Mutating a minibinder against a DUF2442 domain-containing protein

Target, a DUF2442 domain-containing protein from Bacteroidota: MKIKNVWFDASNIYVVTDSGHTIGNPLEWFIRLKNATSEQREKFEIGPEGNSLHWEEIDEDLSLESLFDFKRELHYAKI

Starting binder, 72 residues: SEKEEFFEFAQSIGDRFERNFPVKTIEKEEVDDEEKRIYSVEFIFDNGYSLYIEYNASPNPPTIHIIAVKLQ

Modelled complex:
Amino acid sequence: MKIKNVWFDASNIYVVTDSGHTIGNPLEWFIRLKNATSEQREKFEIGPEGNSLHWEEIDEDLSLESLFDFKRELHYAKI
Amino acid sequence: SEKEEFFEFAQSIGDRFERNFPVKTIEKEEVDDEEKRIYSVEFIFDNGYSLYIEYNASPNPPTIHIIAVKLQ
Repeated sequence: MKIKNVWFDASNIYVVTDSGHTIGNPLEWFIRLKNATSEQREKFEIGPEGNSLHWEEIDEDLSLESLFDFKRELHYAKI
Repeated sequence: SEKEEFFEFAQSIGDRFERNFPVKTIEKEEVDDEEKRIYSVEFIFDNGYSLYIEYNASPNPPTIHIIAVKLQ
């Protein structure tokens, strides 16, 4: 499962995977993203395995697993 | 069942949120016909948070969407 697209609104981050799954989280859950400007939020790099986001300028790192608390339940739900 | 597993799963996520702030409304929906199989739950909380969870079995493989947002 790899990150396909990322976008933001005023209060939230949204991630879509290459499998078509979507997750949205409030930015305020991530203090460095909460305090960042819109321009800083857009300056992320996707990690080498495609399952993480990295903001060098604001020193923040998020994994797809941290956004998907229920990874094992998702896999079972695909049955 | 697939539907029962989804609603149990969705409720477990909502329960984690509810530990910290009370739920105001919960609305469940299902569409299950020849062309679509979609189950969803929306939780609205008193503190301006919203949690929308959807299982869409129309595509193969199915997709899930979990959108926890701060309203305004």

The binder's fourth strand pairs with the target's backbone at T22 and G24. Nearby, binder Y49 lies against target P26, E28 and W29, and binder K70 forms a salt bridge with target E28. The binder's first helix reaches target W29, D69, F70 and E73.

All structures and binding effects here are computed, not measured. Each candidate is built on, and compared with, the best design so far, called the incumbent.

Candidate 1. In the variant with F to Y at position 9, I to L at 64, A to E at 68 and K to E at 70, predicted recognition of the target is far poorer. No reliable pose emerges, so contacts cannot explain this, though the lysine that paired with target E28 is gone. The starting design stays.

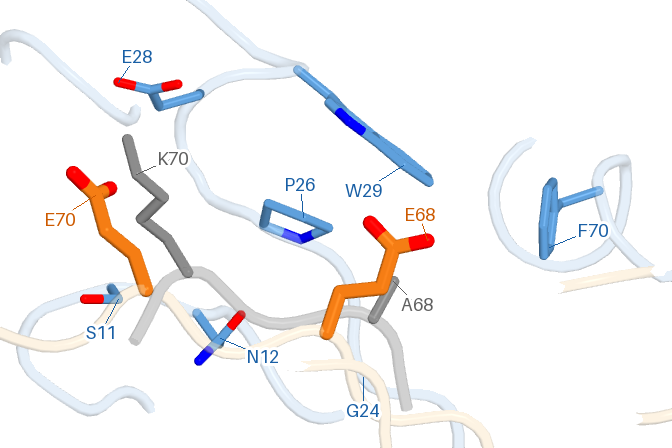
A to E at 68 and K to E at 70, old side chains gray and new orange, with target E28 and W29 in blue. These views use one predicted model apiece and draw its polar contacts as dashes; some don't hold up in repeat predictions, and the text doesn't count them.

Candidate 2. The predicted binding call for H to L at position 65 and A to P at 68 is a loss. Leucine gives up the hydrogen bond to target T22. Proline nestles against target P26, W29 and F70 but lacks an amide hydrogen; the backbone bond to target G24 disappears and the pose shifts. Weakened strand pairing is a plausible cause.

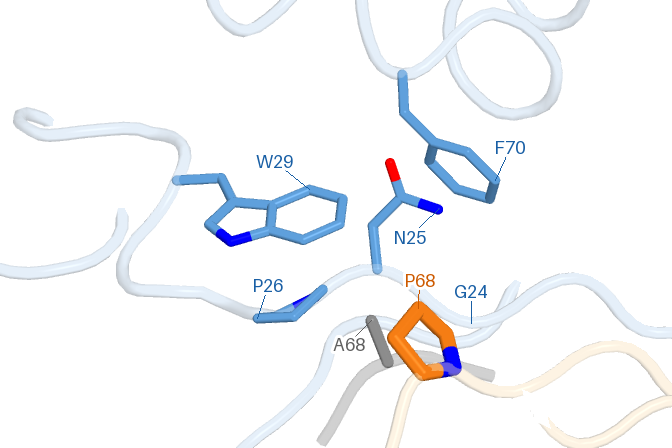
A to P at 68, with target G24, P26 and W29.

Candidate 3. Combining F to L at position 9, I to V at 13, F to W at 17 and A to S at 68 is predicted to be strongly unfavorable for binding. The original residues touched target E73, F70 and W29. Their replacements cannot be placed reliably, leaving the cause open.

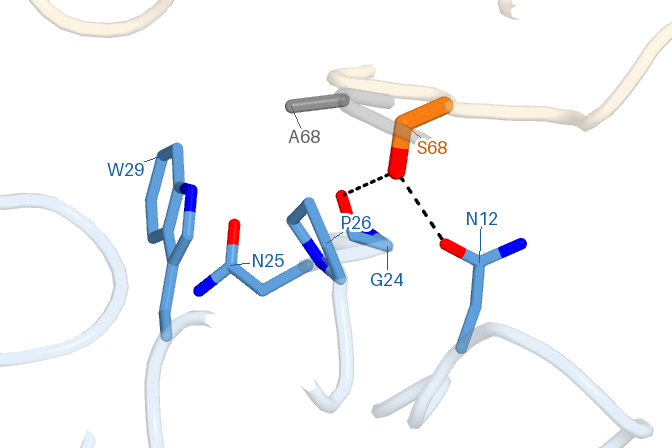
A to S at 68, near target G24 and W29.

Candidate 4. When you introduce F to Y at position 9 and V to R at 69, predicted affinity rises. Packing on target E73 and N12 gives way to glancing contacts, which hardly explain the gain. The shifted pose may matter more: binder I64 adds a backbone bond to target G20, binder R16 bonds to target F68's backbone, and binder L51 meets target F70. This becomes the incumbent.

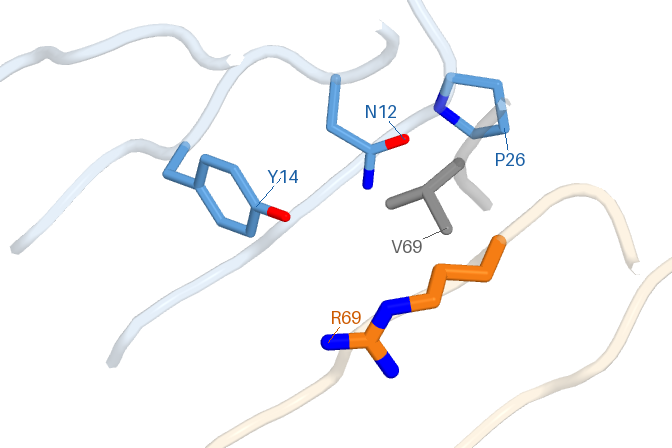
V to R at 69, with target N12, Y14 and P26.

Candidate 5. The binder is altered by L to F at position 51 and K to E at 70, and its modelled grip is greatly loosened. Position 51, on the third strand, still meets target F70. The salt bridge to target E28, however, becomes a close pair of negative charges, probably the main cost.

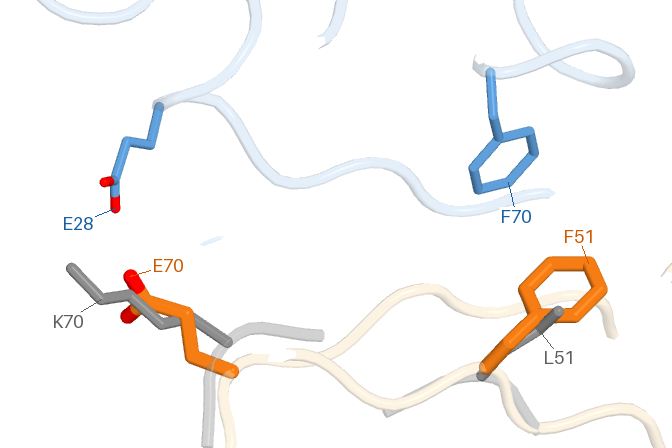
K to E at 70 and L to F at 51, with target E28 and F70.

Candidate 6. After F to A at position 17 and A to E at 68, computed binding moves downward. Alanine cannot reach target W29 and F70 as phenylalanine did. Glutamate keeps the backbone bonds but leaves target F70 and sets a charge beside target W29. Both mutations seem poorly suited to this aromatic patch.

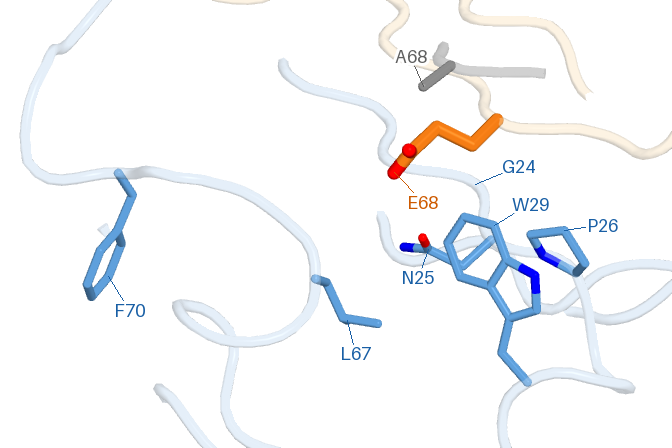
A to E at 68, beside target P26, W29 and F70.

Candidate 7. With Y to L at position 9, F to M at 17, P to H at 62 and I to H at 64, predicted recognition is about the same. Methionine still covers target W29 and F70, and binder H64 preserves the strand pairing and packing on target H21. Binder position 9 and loop position 62 had little contact to lose. Candidate 4 remains the incumbent.

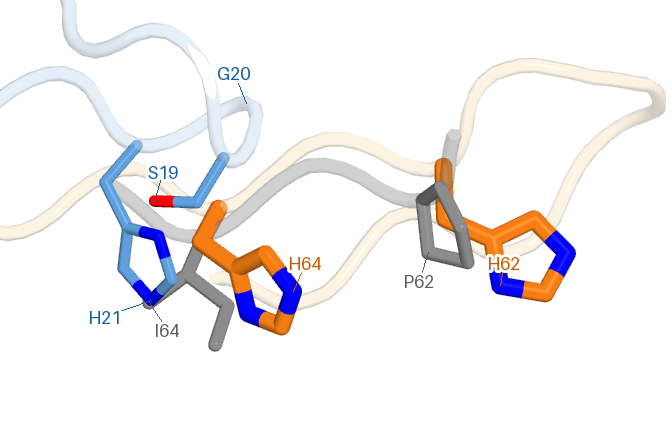
I to H at 64 and P to H at 62, with target S19, G20 and H21.

Candidate 8. The predicted call for F to Y at position 17, N to Y at 20, I to Y at 64 and A to V at 68 is a gain. Binder position 20, previously unengaged, reaches target F70, while valine trades target F70 for P26 and keeps its backbone bonds. Binder F21 settles on target W29 and F70 as binder I13 and L51 withdraw. Better nonpolar coverage may be responsible, although no mutation is isolated. All four carry forward.

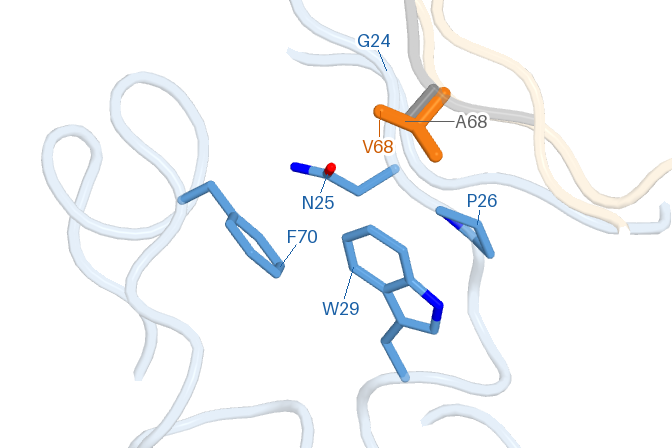
A to V at 68, with target G24, P26 and W29.

Candidate 9. D to E at position 15 with T to E at 63 is predicted to be favorable for binding. Position 15 still has no lasting contact, and position 63 still only grazes target G20. Binder R16 now rests on target D69, but the contacts offer no clear explanation. This is the new incumbent.

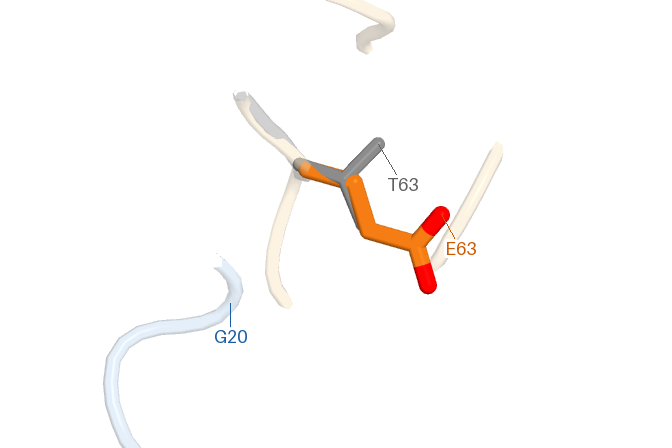
T to E at 63, with target G20.

Candidate 10. When you introduce Y to F at position 17, Y to L at 20, Y to H at 64 and I to S at 67, predicted affinity falls. In a shifted pose, leucine loses tyrosine's packing on target F70 and R72. Serine bonds to target G24's backbone but abandons target Y14 and T22, suggesting that the new bond does not repay the lost packing.

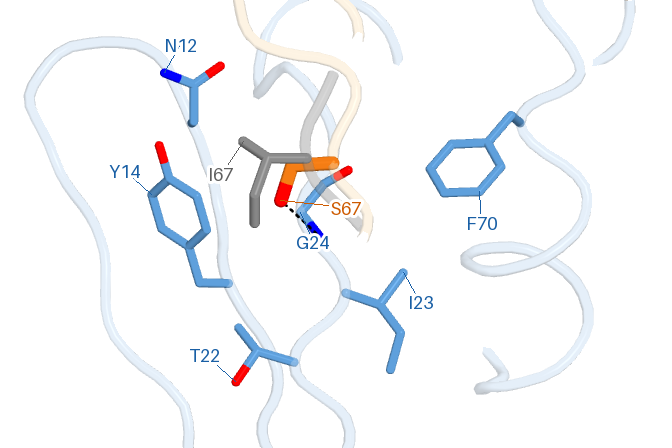
I to S at 67, with target Y14, T22 and G24.

Candidate 11. H to Y at position 65 and K to F at 70 loosen the binder's modelled grip. Tyrosine lies on target T22 as histidine did. Phenylalanine forfeits the salt bridge to target E28 and finds no other partner, making it the likelier cause.

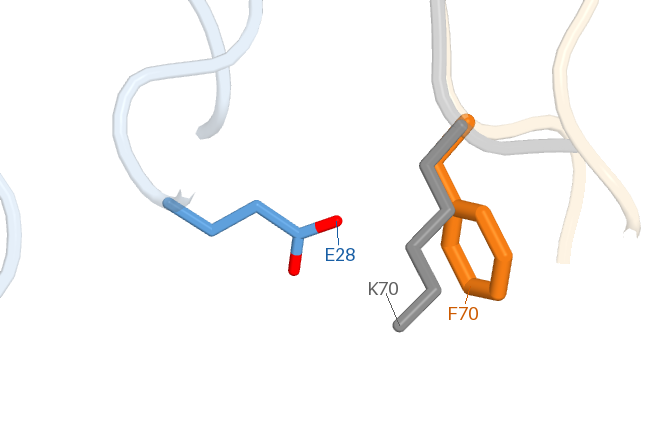
K to F at 70, with target E28.

Candidate 12. After R to E at position 16 and Y to F at 64, computed binding moves sharply downward. Phenylalanine retains the strand pairing and contact with target H21. Glutamate leaves target D69 and merely brushes target K71, so charge reversal near that aspartate may be responsible.

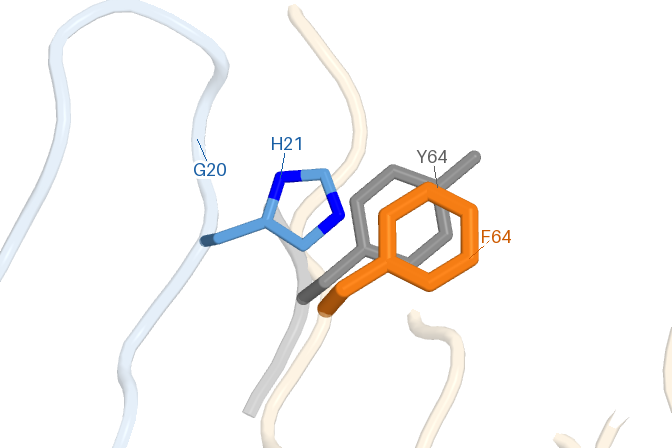
Y to F at 64, with target G20 and H21.

Candidate 13. In the variant with Y to V at position 20 and R to S at 69, predicted recognition is poorer. Position 69 skims target N12 either way. Valine loses contact with target F70 and R72, and binder F21 also leaves target F70, suggesting that tyrosine's reach matters.

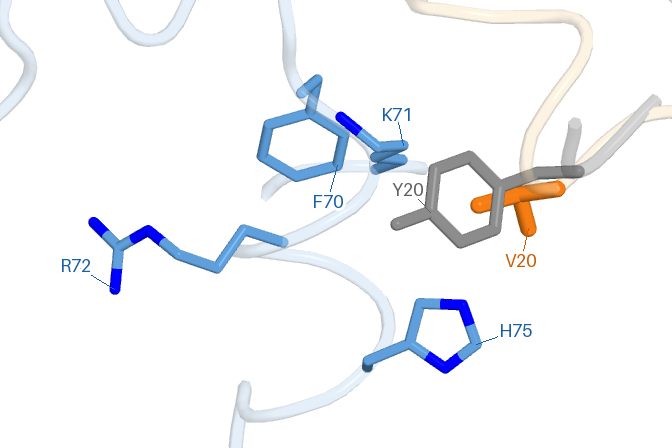
Y to V at 20, near target F70 and R72.

Candidate 14. The predicted call for Y to M at position 9, Y to S at 17, I to R at 66 and K to L at 70 is a large loss. The pose shifts and every mutated position disengages. The hydrogen bond to target H21, aromatic packing, strand pairing at binder position 66 and the salt bridge vanish together, so blame cannot be apportioned.

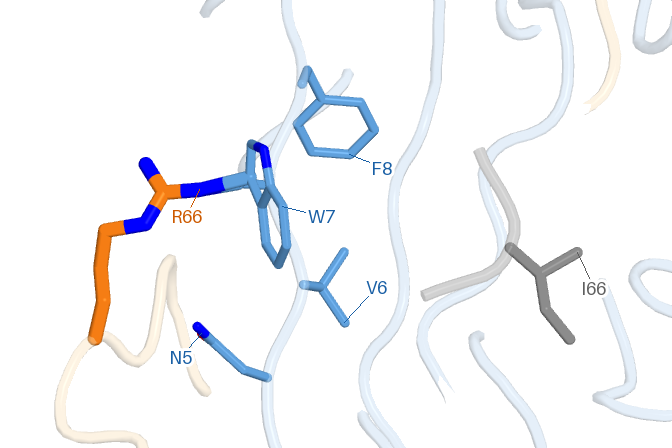
I to R at 66, with the old binder laid onto the new pose, near target N5, V6, W7 and F8.

Candidate 15. E to L at position 63 with V to T at 68 is predicted to be unfavorable for binding. Leucine sits more closely on target G20 and threonine keeps valine's contacts, so neither obviously explains the result. A hydroxyl beside target P26 and W29 may be costly, and binder K70 also loses its packing on target E28.

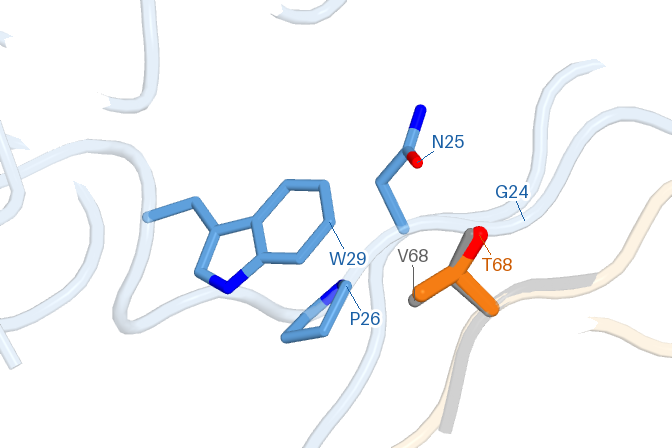
V to T at 68, with target P26 and W29.

Candidate 16. When you introduce H to N at position 65 and I to K at 67, predicted affinity falls steeply. Asparagine scarcely reaches target T22, where histidine packed. Lysine keeps target Y14 but loses target T22 and G24, and binder V68's backbone bond to target N12 breaks. Thinner packing across the paired strands probably contributes.

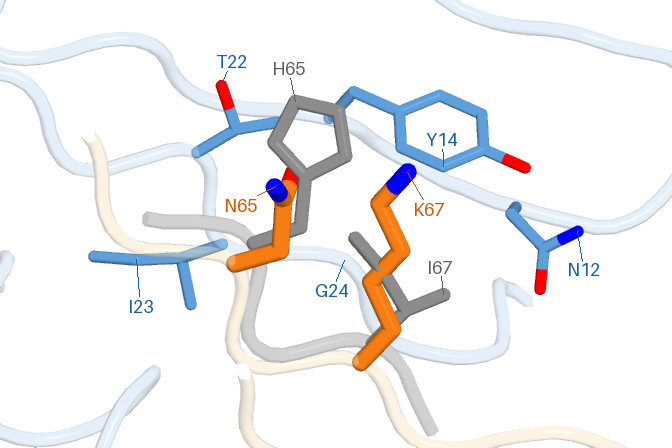
I to K at 67 and H to N at 65, with target Y14, T22 and G24.

The best design is candidate 9, which also carries the mutations of candidates 4 and 8. It has a confidently modelled interface and is predicted to bind far better than the start.

Final binder: SEKEEFFEYAQSIGERYERYFPVKTIEKEEVDDEEKRIYSVEFIFDNGYSLYIEYNASPNPPEYHIIVRKLQ

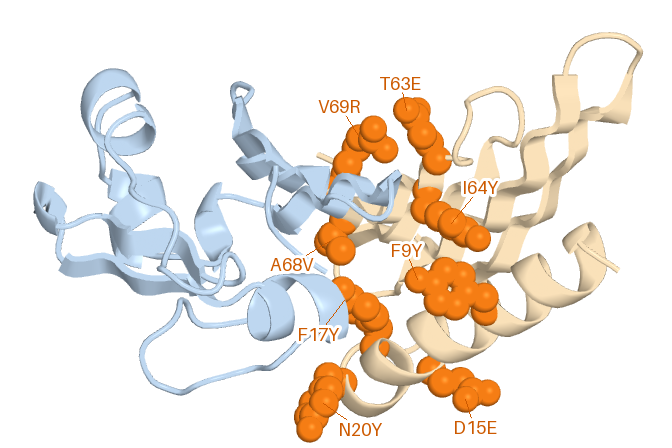
The final complex, target pale blue and binder pale orange, with side chains that differ from the start as orange spheres.

The predictions favor a binder whose positions 64, 66 and 68 pair with the backbone of target G20, T22 and G24. Position 64 keeps this pairing with several side chains, while 68 seems to prefer a compact nonpolar one such as valine. Binder H65, I66 and I67 add packing on target T22, F68 and Y14.

Around target W29 and F70, the predictions favor large aromatic or nonpolar residues, supplied by binder Y17, Y20, F21 and Y49. They also favor positive charges at binder positions 70 and 16, facing target E28 and D69; every candidate that replaces K70 fares worse.

They disfavor acidic residues at binder positions 16 and 70, small ones at 17 and 20, polar ones at 66 through 68, and proline at 68. Because the mutations always come in groups, each positional preference remains an inference.